# Shaping a nanobody against a cystatin domain-containing protein

Target, a cystatin domain-containing protein: MMVGGWKIADIGACELPQKIAAGFKEAFNGMVGAKYIPVLYCGYQIVRGTNHAVICKLTQEGNNEMEHIAKVILSEDLDGKFQIIKIEIIL

Starting nanobody, numbered sequentially along its chain: EVQLVESGGGLVQPGRSLTLSCAASGFTLTGASVGWYRQAPGKQRELVAAIIRDITMYADSVKGRFTISRDNAKNSIYLQMNSLRPEDTALYYCARNSEGTLDIGLAVWGQGTQVTVSS

Backbone model:
Amino acid sequence: MMVGGWKIADIGACELPQKIAAGFKEAFNGMVGAKYIPVLYCGYQIVRGTNHAVICKLTQEGNNEMEHIAKVILSEDLDGKFQIIKIEIIL
Amino acid sequence: EVQLVESGGGLVQPGRSLTLSCAASGFTLTGASVGWYRQAPGKQRELVAAIIRDITMYADSVKGRFTISRDNAKNSIYLQMNSLRPEDTALYYCARNSEGTLDIGLAVWGQGTQVTVSS
């Protein structure tokens, strides 16, 4: 088994693949206090399962002046479950 | 030389309160991303509360009951836990990441403090 480097996703203009949108929603389910809007699927990395890189807009609930663009890494395990493993504010 | 040390866990009855503390040594918490996680037996570690830059977030299951705070002067973070329930029983860990990042793989972790909520 080879742990691969990151690969760029085959994405179209203004598209967020349904699997990624659903996985993002699943991974953030049950998190409150901030809003998370996935906007761009960047790429993936084959590991035991798959890690996915998604750009999102992150906004503090109740104060939309507290907003950021963040890179989120989601892990997808072999059963297809998505979890957040990294949030990195880039803007 | 870099350490996070949790304290304040214990056995409590449902409906009671606990305050967890996490003291940092060897580095500063000022500006850092900080969080509390918990892990029940046989389950994965889950995020309970975090501060990343000016964003504070909580697990829905603890909203309104738990409050994360940071005291930069004491180089410490806290978790105030009110209205405790049996499902809050877990080993609670504090975690620190660089400013602007929450990354389980790169966090500095404490050793954990046990909270048990039982009649």

Nothing was measured experimentally; all structures and effects on binding were predicted by computation.

## CDR3 along the target strand

The first step, G100S in the binder's CDR3, was predicted to be damaging. G100 formed a backbone-to-backbone hydrogen bond with target I89, and serine kept that bond while also resting against I89. The contacts did not explain the loss, though glycine may have allowed a backbone shape less accessible to other residues. The starting design remained the template, the best design so far and the basis for the next change.

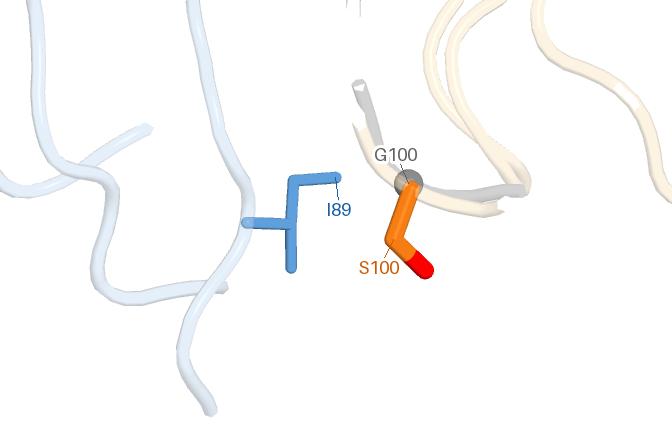
Binder change G100S beside target I89, with the old side chain in gray, the new one in orange and target residues in blue. These views use one predicted model apiece and draw its polar contacts as dashes; the text counts only contacts that most of the models share.

Further along CDR3, I104H was predicted to be tolerated, without improving on the template. I104 had paired its backbone with that of target I85, whereas histidine only grazed this residue. A hydrogen bond from binder framework residue Q44 to target Q83 also disappeared, suggesting that neither bond was essential. The template kept I104.

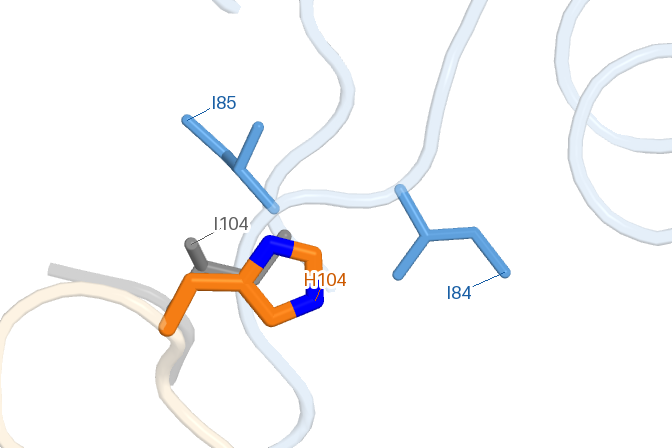
Binder change I104H with target I84 and I85.

With G100Y, predicted binding was weaker, and the change was dropped. Tyrosine preserved the backbone bond to target I89, but its ring found no steady partner. A small side chain and a large one had now both fared worse than glycine, hinting that the absence of a side chain was what mattered.

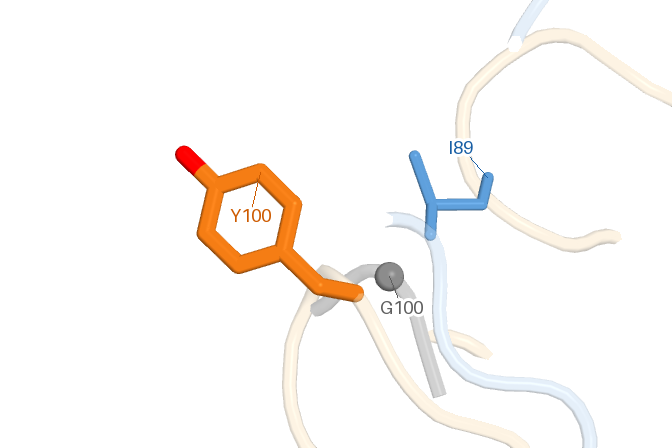
Binder change G100Y next to target I89.

## CDR2 and the surface around target Y36 and H68

M57Q, in CDR2, was predicted to be advantageous. Methionine had lain against target M31; glutamine kept that contact and also reached target Y36, touching it and forming a hydrogen bond. Glutamine is similar to methionine in length but ends in an amide, a suitable partner for a tyrosine hydroxyl. The new bond probably outweighed the accompanying loss of contact between binder L47 and target M31. This design became the template.

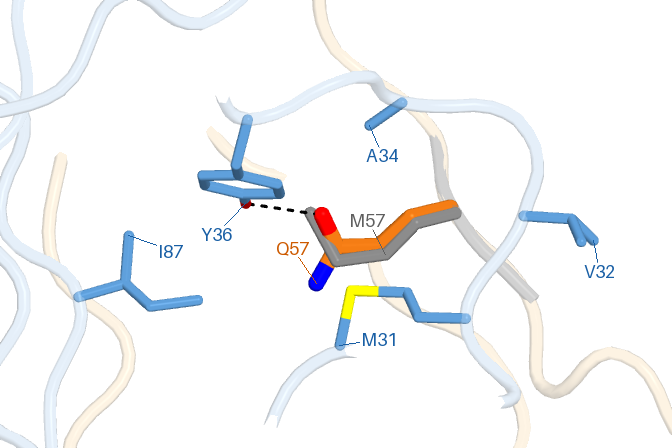
Binder change M57Q among target M31, V32, A34, Y36 and I87.

The next step, R53M, left predicted binding about the same. Arginine had leaned on target I89, and methionine touched both I89 and H68 of the target. The position seemed to use the nonpolar length of its side chain more than the positive charge. R53 stayed in the template.

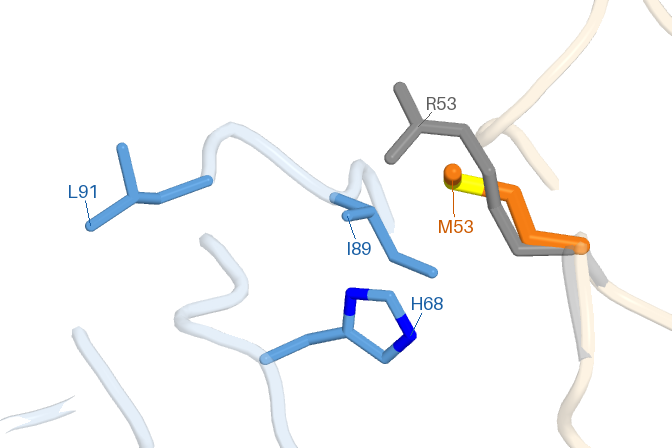
Binder change R53M near target H68, I89 and L91.

I55W was predicted to be severely damaging and was not kept. Isoleucine had nestled among target L58, T59, Q60, M66 and H68. Tryptophan lost H68 but reached target A34 and Y36, hydrogen bonding to the latter, while neighboring binder T56 lost its backbone hydrogen bond to target Q60. The bulky indole may have fitted only by disturbing the loop, a cost that its new contacts did not repay.

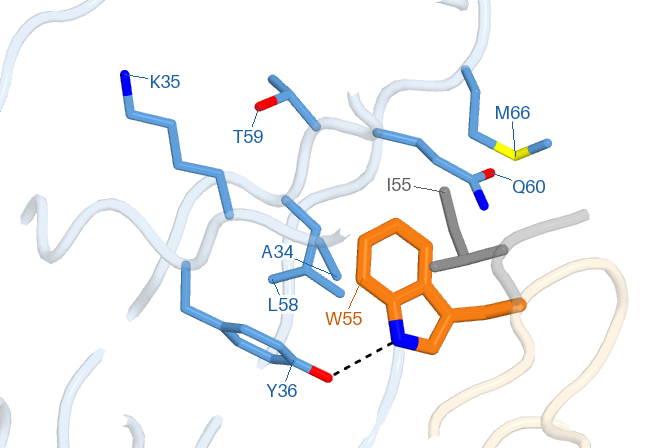
Binder change I55W with target A34, K35, Y36, L58, T59, Q60 and M66.

## Backbone pairing and side-chain packing in both loops

Back in CDR3, G100V made predicted binding much weaker. Valine held no stable contact with the target, so the backbone bond to I89 was gone, and the nanobody settled in a different position. Binder L102 lost its backbone bond to target I87, binder D103 left target K86, and binder Q44 no longer bonded to target Q83, although binder L47 regained target M31. Valine branches close to the backbone and may have been especially disruptive to a loop shape that suited glycine. The template was unchanged.

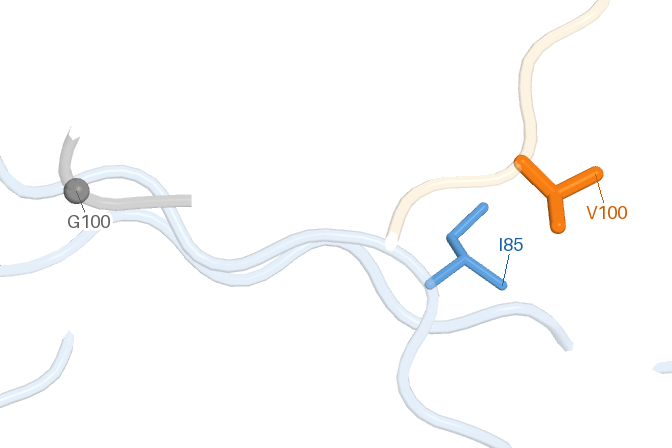
Binder change G100V near target I85, with the old binder superimposed on the new pose.

D54H and Y58L, made together in CDR2, were predicted to be damaging and were discarded. D54 had touched target M66 and hydrogen bonded to target H68, whereas histidine merely brushed target Q60 and M66. At binder position 58, leucine retained tyrosine's backbone bond to target V32. The lost aspartate interactions offered the more visible explanation, but neither change was tested alone.

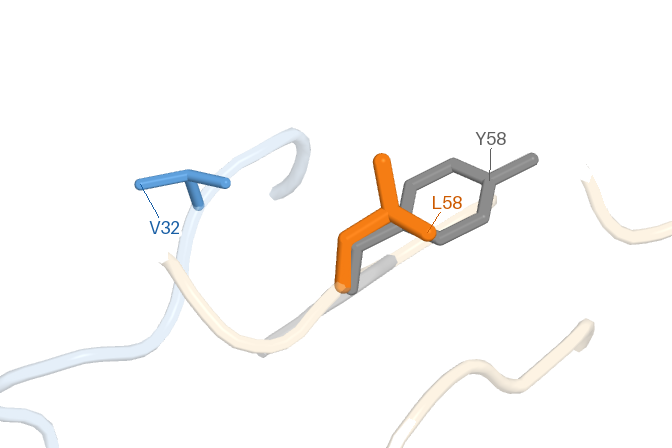
Binder change Y58L beside target V32.

Another paired step combined I55L with T101D, and predicted binding was much weaker. Leucine still met target L58, Q60 and H68 but no longer reached T59 or M66. Binder T101 had only skimmed target K86, I87 and E88; aspartate lay against E88 and hydrogen bonded to the backbone of target I89. Bringing negative charges together may have been costly, although this step alone could not apportion the loss. Neither change entered the template.

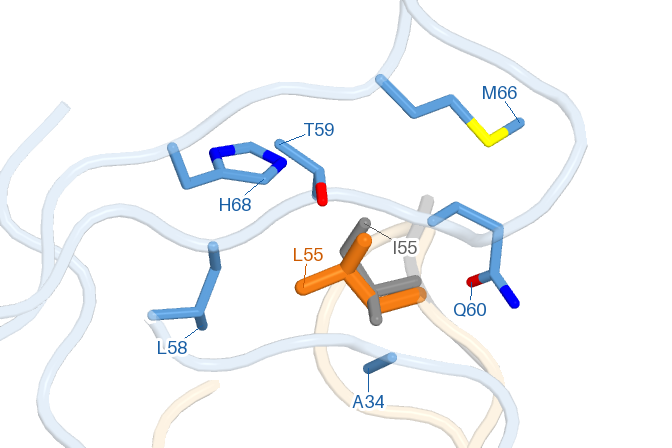
Binder change I55L among target A34, L58, T59, Q60, M66 and H68.

I55L by itself was predicted to be damaging, though less so than the pair. Contact with target T59 and M66 was again lost. Leucine and isoleucine have the same atoms but branch differently, so this result, with that for tryptophan, suggested a patch sensitive to shape as well as hydrophobicity. The comparison also implied that T101D had added harm of its own, at least alongside I55L. The template retained I55.

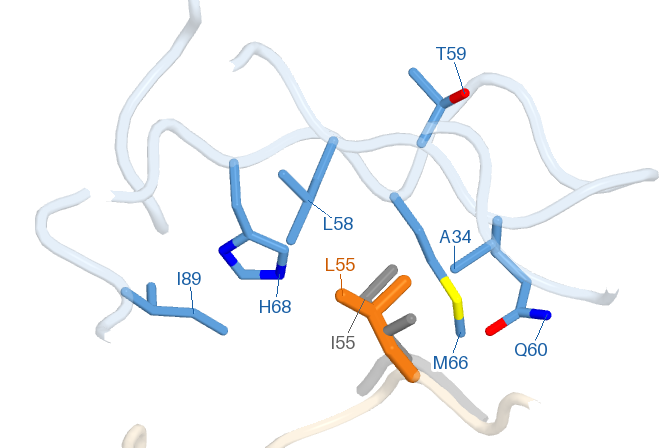
Binder change I55L with target A34, L58, T59, Q60, M66, H68 and I89.

The CDR3 pair L102F and D103S was predicted to be tolerated but brought no gain, so the template stood. Phenylalanine maintained the backbone bond to target I87, and serine lay against target K86 as aspartate had. The bond from binder Q44 to target Q83 was lost. A negative charge beside the target lysine thus appeared dispensable, unless the two changes had offsetting effects.

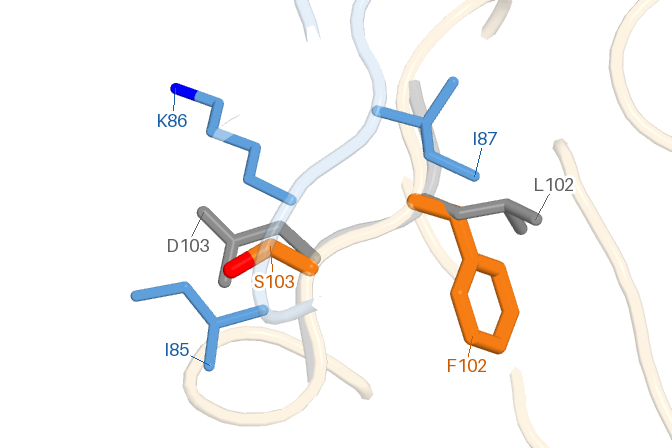
Binder changes L102F and D103S alongside target I85, K86 and I87.

## Loop residues near target Q60 and I87

T56F in CDR2 and L106E in CDR3 together gave stronger predicted binding, and both entered the template. Phenylalanine kept the backbone hydrogen bond that threonine had made to target Q60, while binder position 106 had no lasting contact with the target before or after. The contacts therefore left the gain unexplained. An effect on loop conformation was possible, but it could not be assigned to either change.

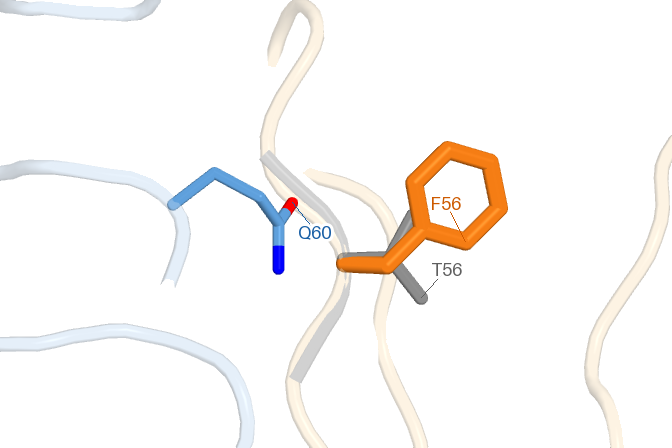
Binder change T56F beside target Q60.

On this template, L102I was predicted to be advantageous and was carried forward. Both residues made the same backbone bond to target I87, so no new contact accounted for the gain. Isoleucine's branched beta carbon favors an extended backbone, which may have steadied CDR3 against the target strand. Phenylalanine, which lacks that branch, had brought no gain when paired with D103S.

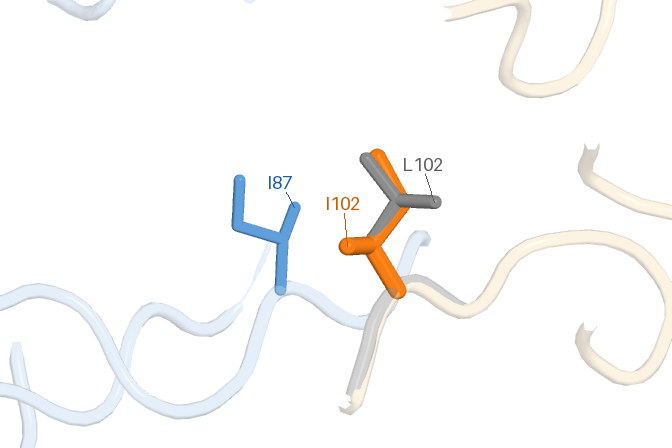
Binder change L102I next to target I87.

## The positions facing target I89 and Y36

Predicted binding became much weaker with G100W, and the template kept its glycine. Tryptophan preserved the backbone bond to target I89 and pressed against that residue, while binder I52 gained contact with target I87. As with serine, added contact accompanied a poorer result, pointing to a cost in loop geometry that the contacts did not reveal.

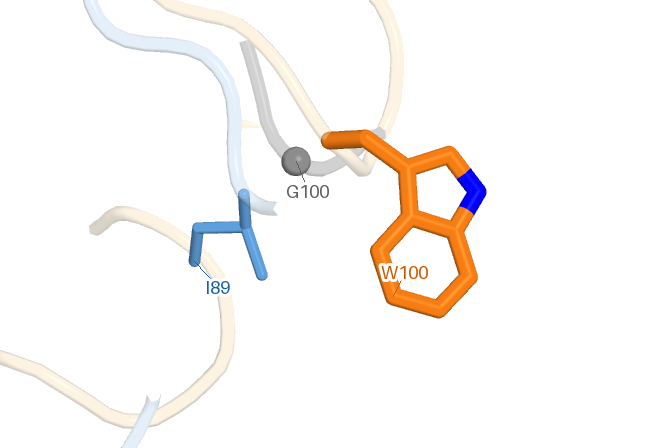
Binder change G100W beside target I89.

Q57M, which restored the starting residue in CDR2, was predicted to be severely damaging. Methionine touched target M31, Y36 and I87 but did not replace glutamine's hydrogen bond to Y36. The exchange had now favored glutamine in both directions and on different templates, supporting the inference that this polar bond was worth more than broader nonpolar contact. Q57 was retained.

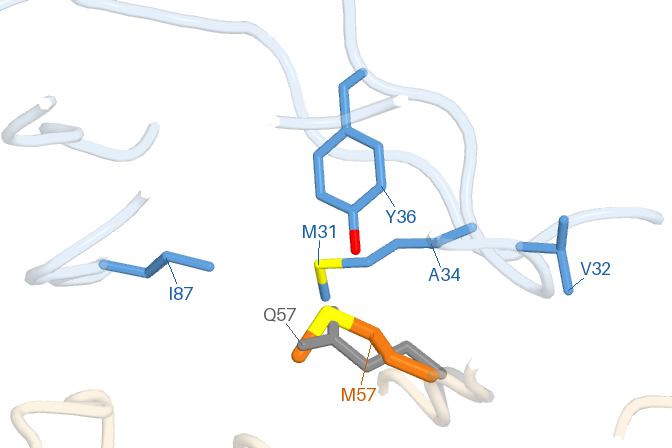
Binder change Q57M among target M31, V32, A34, Y36 and I87.

G100R gave much weaker predicted binding and was set aside. Like tryptophan, arginine kept the backbone bond and lay against target I89, and binder I52 again picked up target I87. Small, branched, aromatic and charged replacements had all fallen short, most of them with the bond intact, which fitted a need for glycine's conformational freedom.

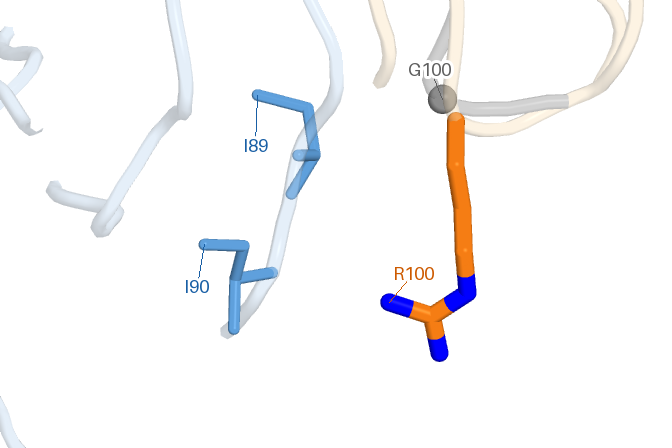
Binder change G100R with target I89 and I90.

## The interface as a whole

The best design carried T56F, M57Q, L102I and L106E. Its predicted binding was much stronger than that of the starting nanobody, and its interface was modelled with confidence.

Its sequence was: EVQLVESGGGLVQPGRSLTLSCAASGFTLTGASVGWYRQAPGKQRELVAAIIRDIFQYADSVKGRFTISRDNAKNSIYLQMNSLRPEDTALYYCARNSEGTIDIGEAVWGQGTQVTVSS

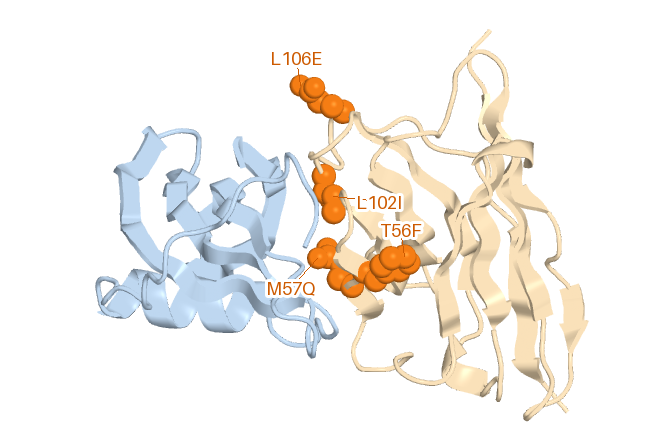
The whole final complex, with the target in pale blue, the binder in pale orange and the side chains that differ from the start as orange spheres.

The predictions favored a binder anchored by backbone pairing, with CDR3 positions 100 and 102 bonded to target I89 and I87, and binder Y58 and D60 bonded to target V32 and G30. In CDR3, they preferred glycine at 100 and beta-branched isoleucine at 102. In CDR2, they preferred isoleucine at 55, fitted to the patch around target L58 and M66, and a glutamine amide at 57 to bond with target Y36. Binder F56 and E106 were supported only as a pair, and the case for keeping binder D54 opposite target H68 also rested on a paired step.

Binder positions 53 and 104, and probably 103, accepted the alternatives tried. The changes to avoid, by these predictions, were any replacement of G100, a bulkier or differently branched residue at 55, loss of the hydrogen-bonding group at 57, and probably an acidic residue at 101 beside target E88.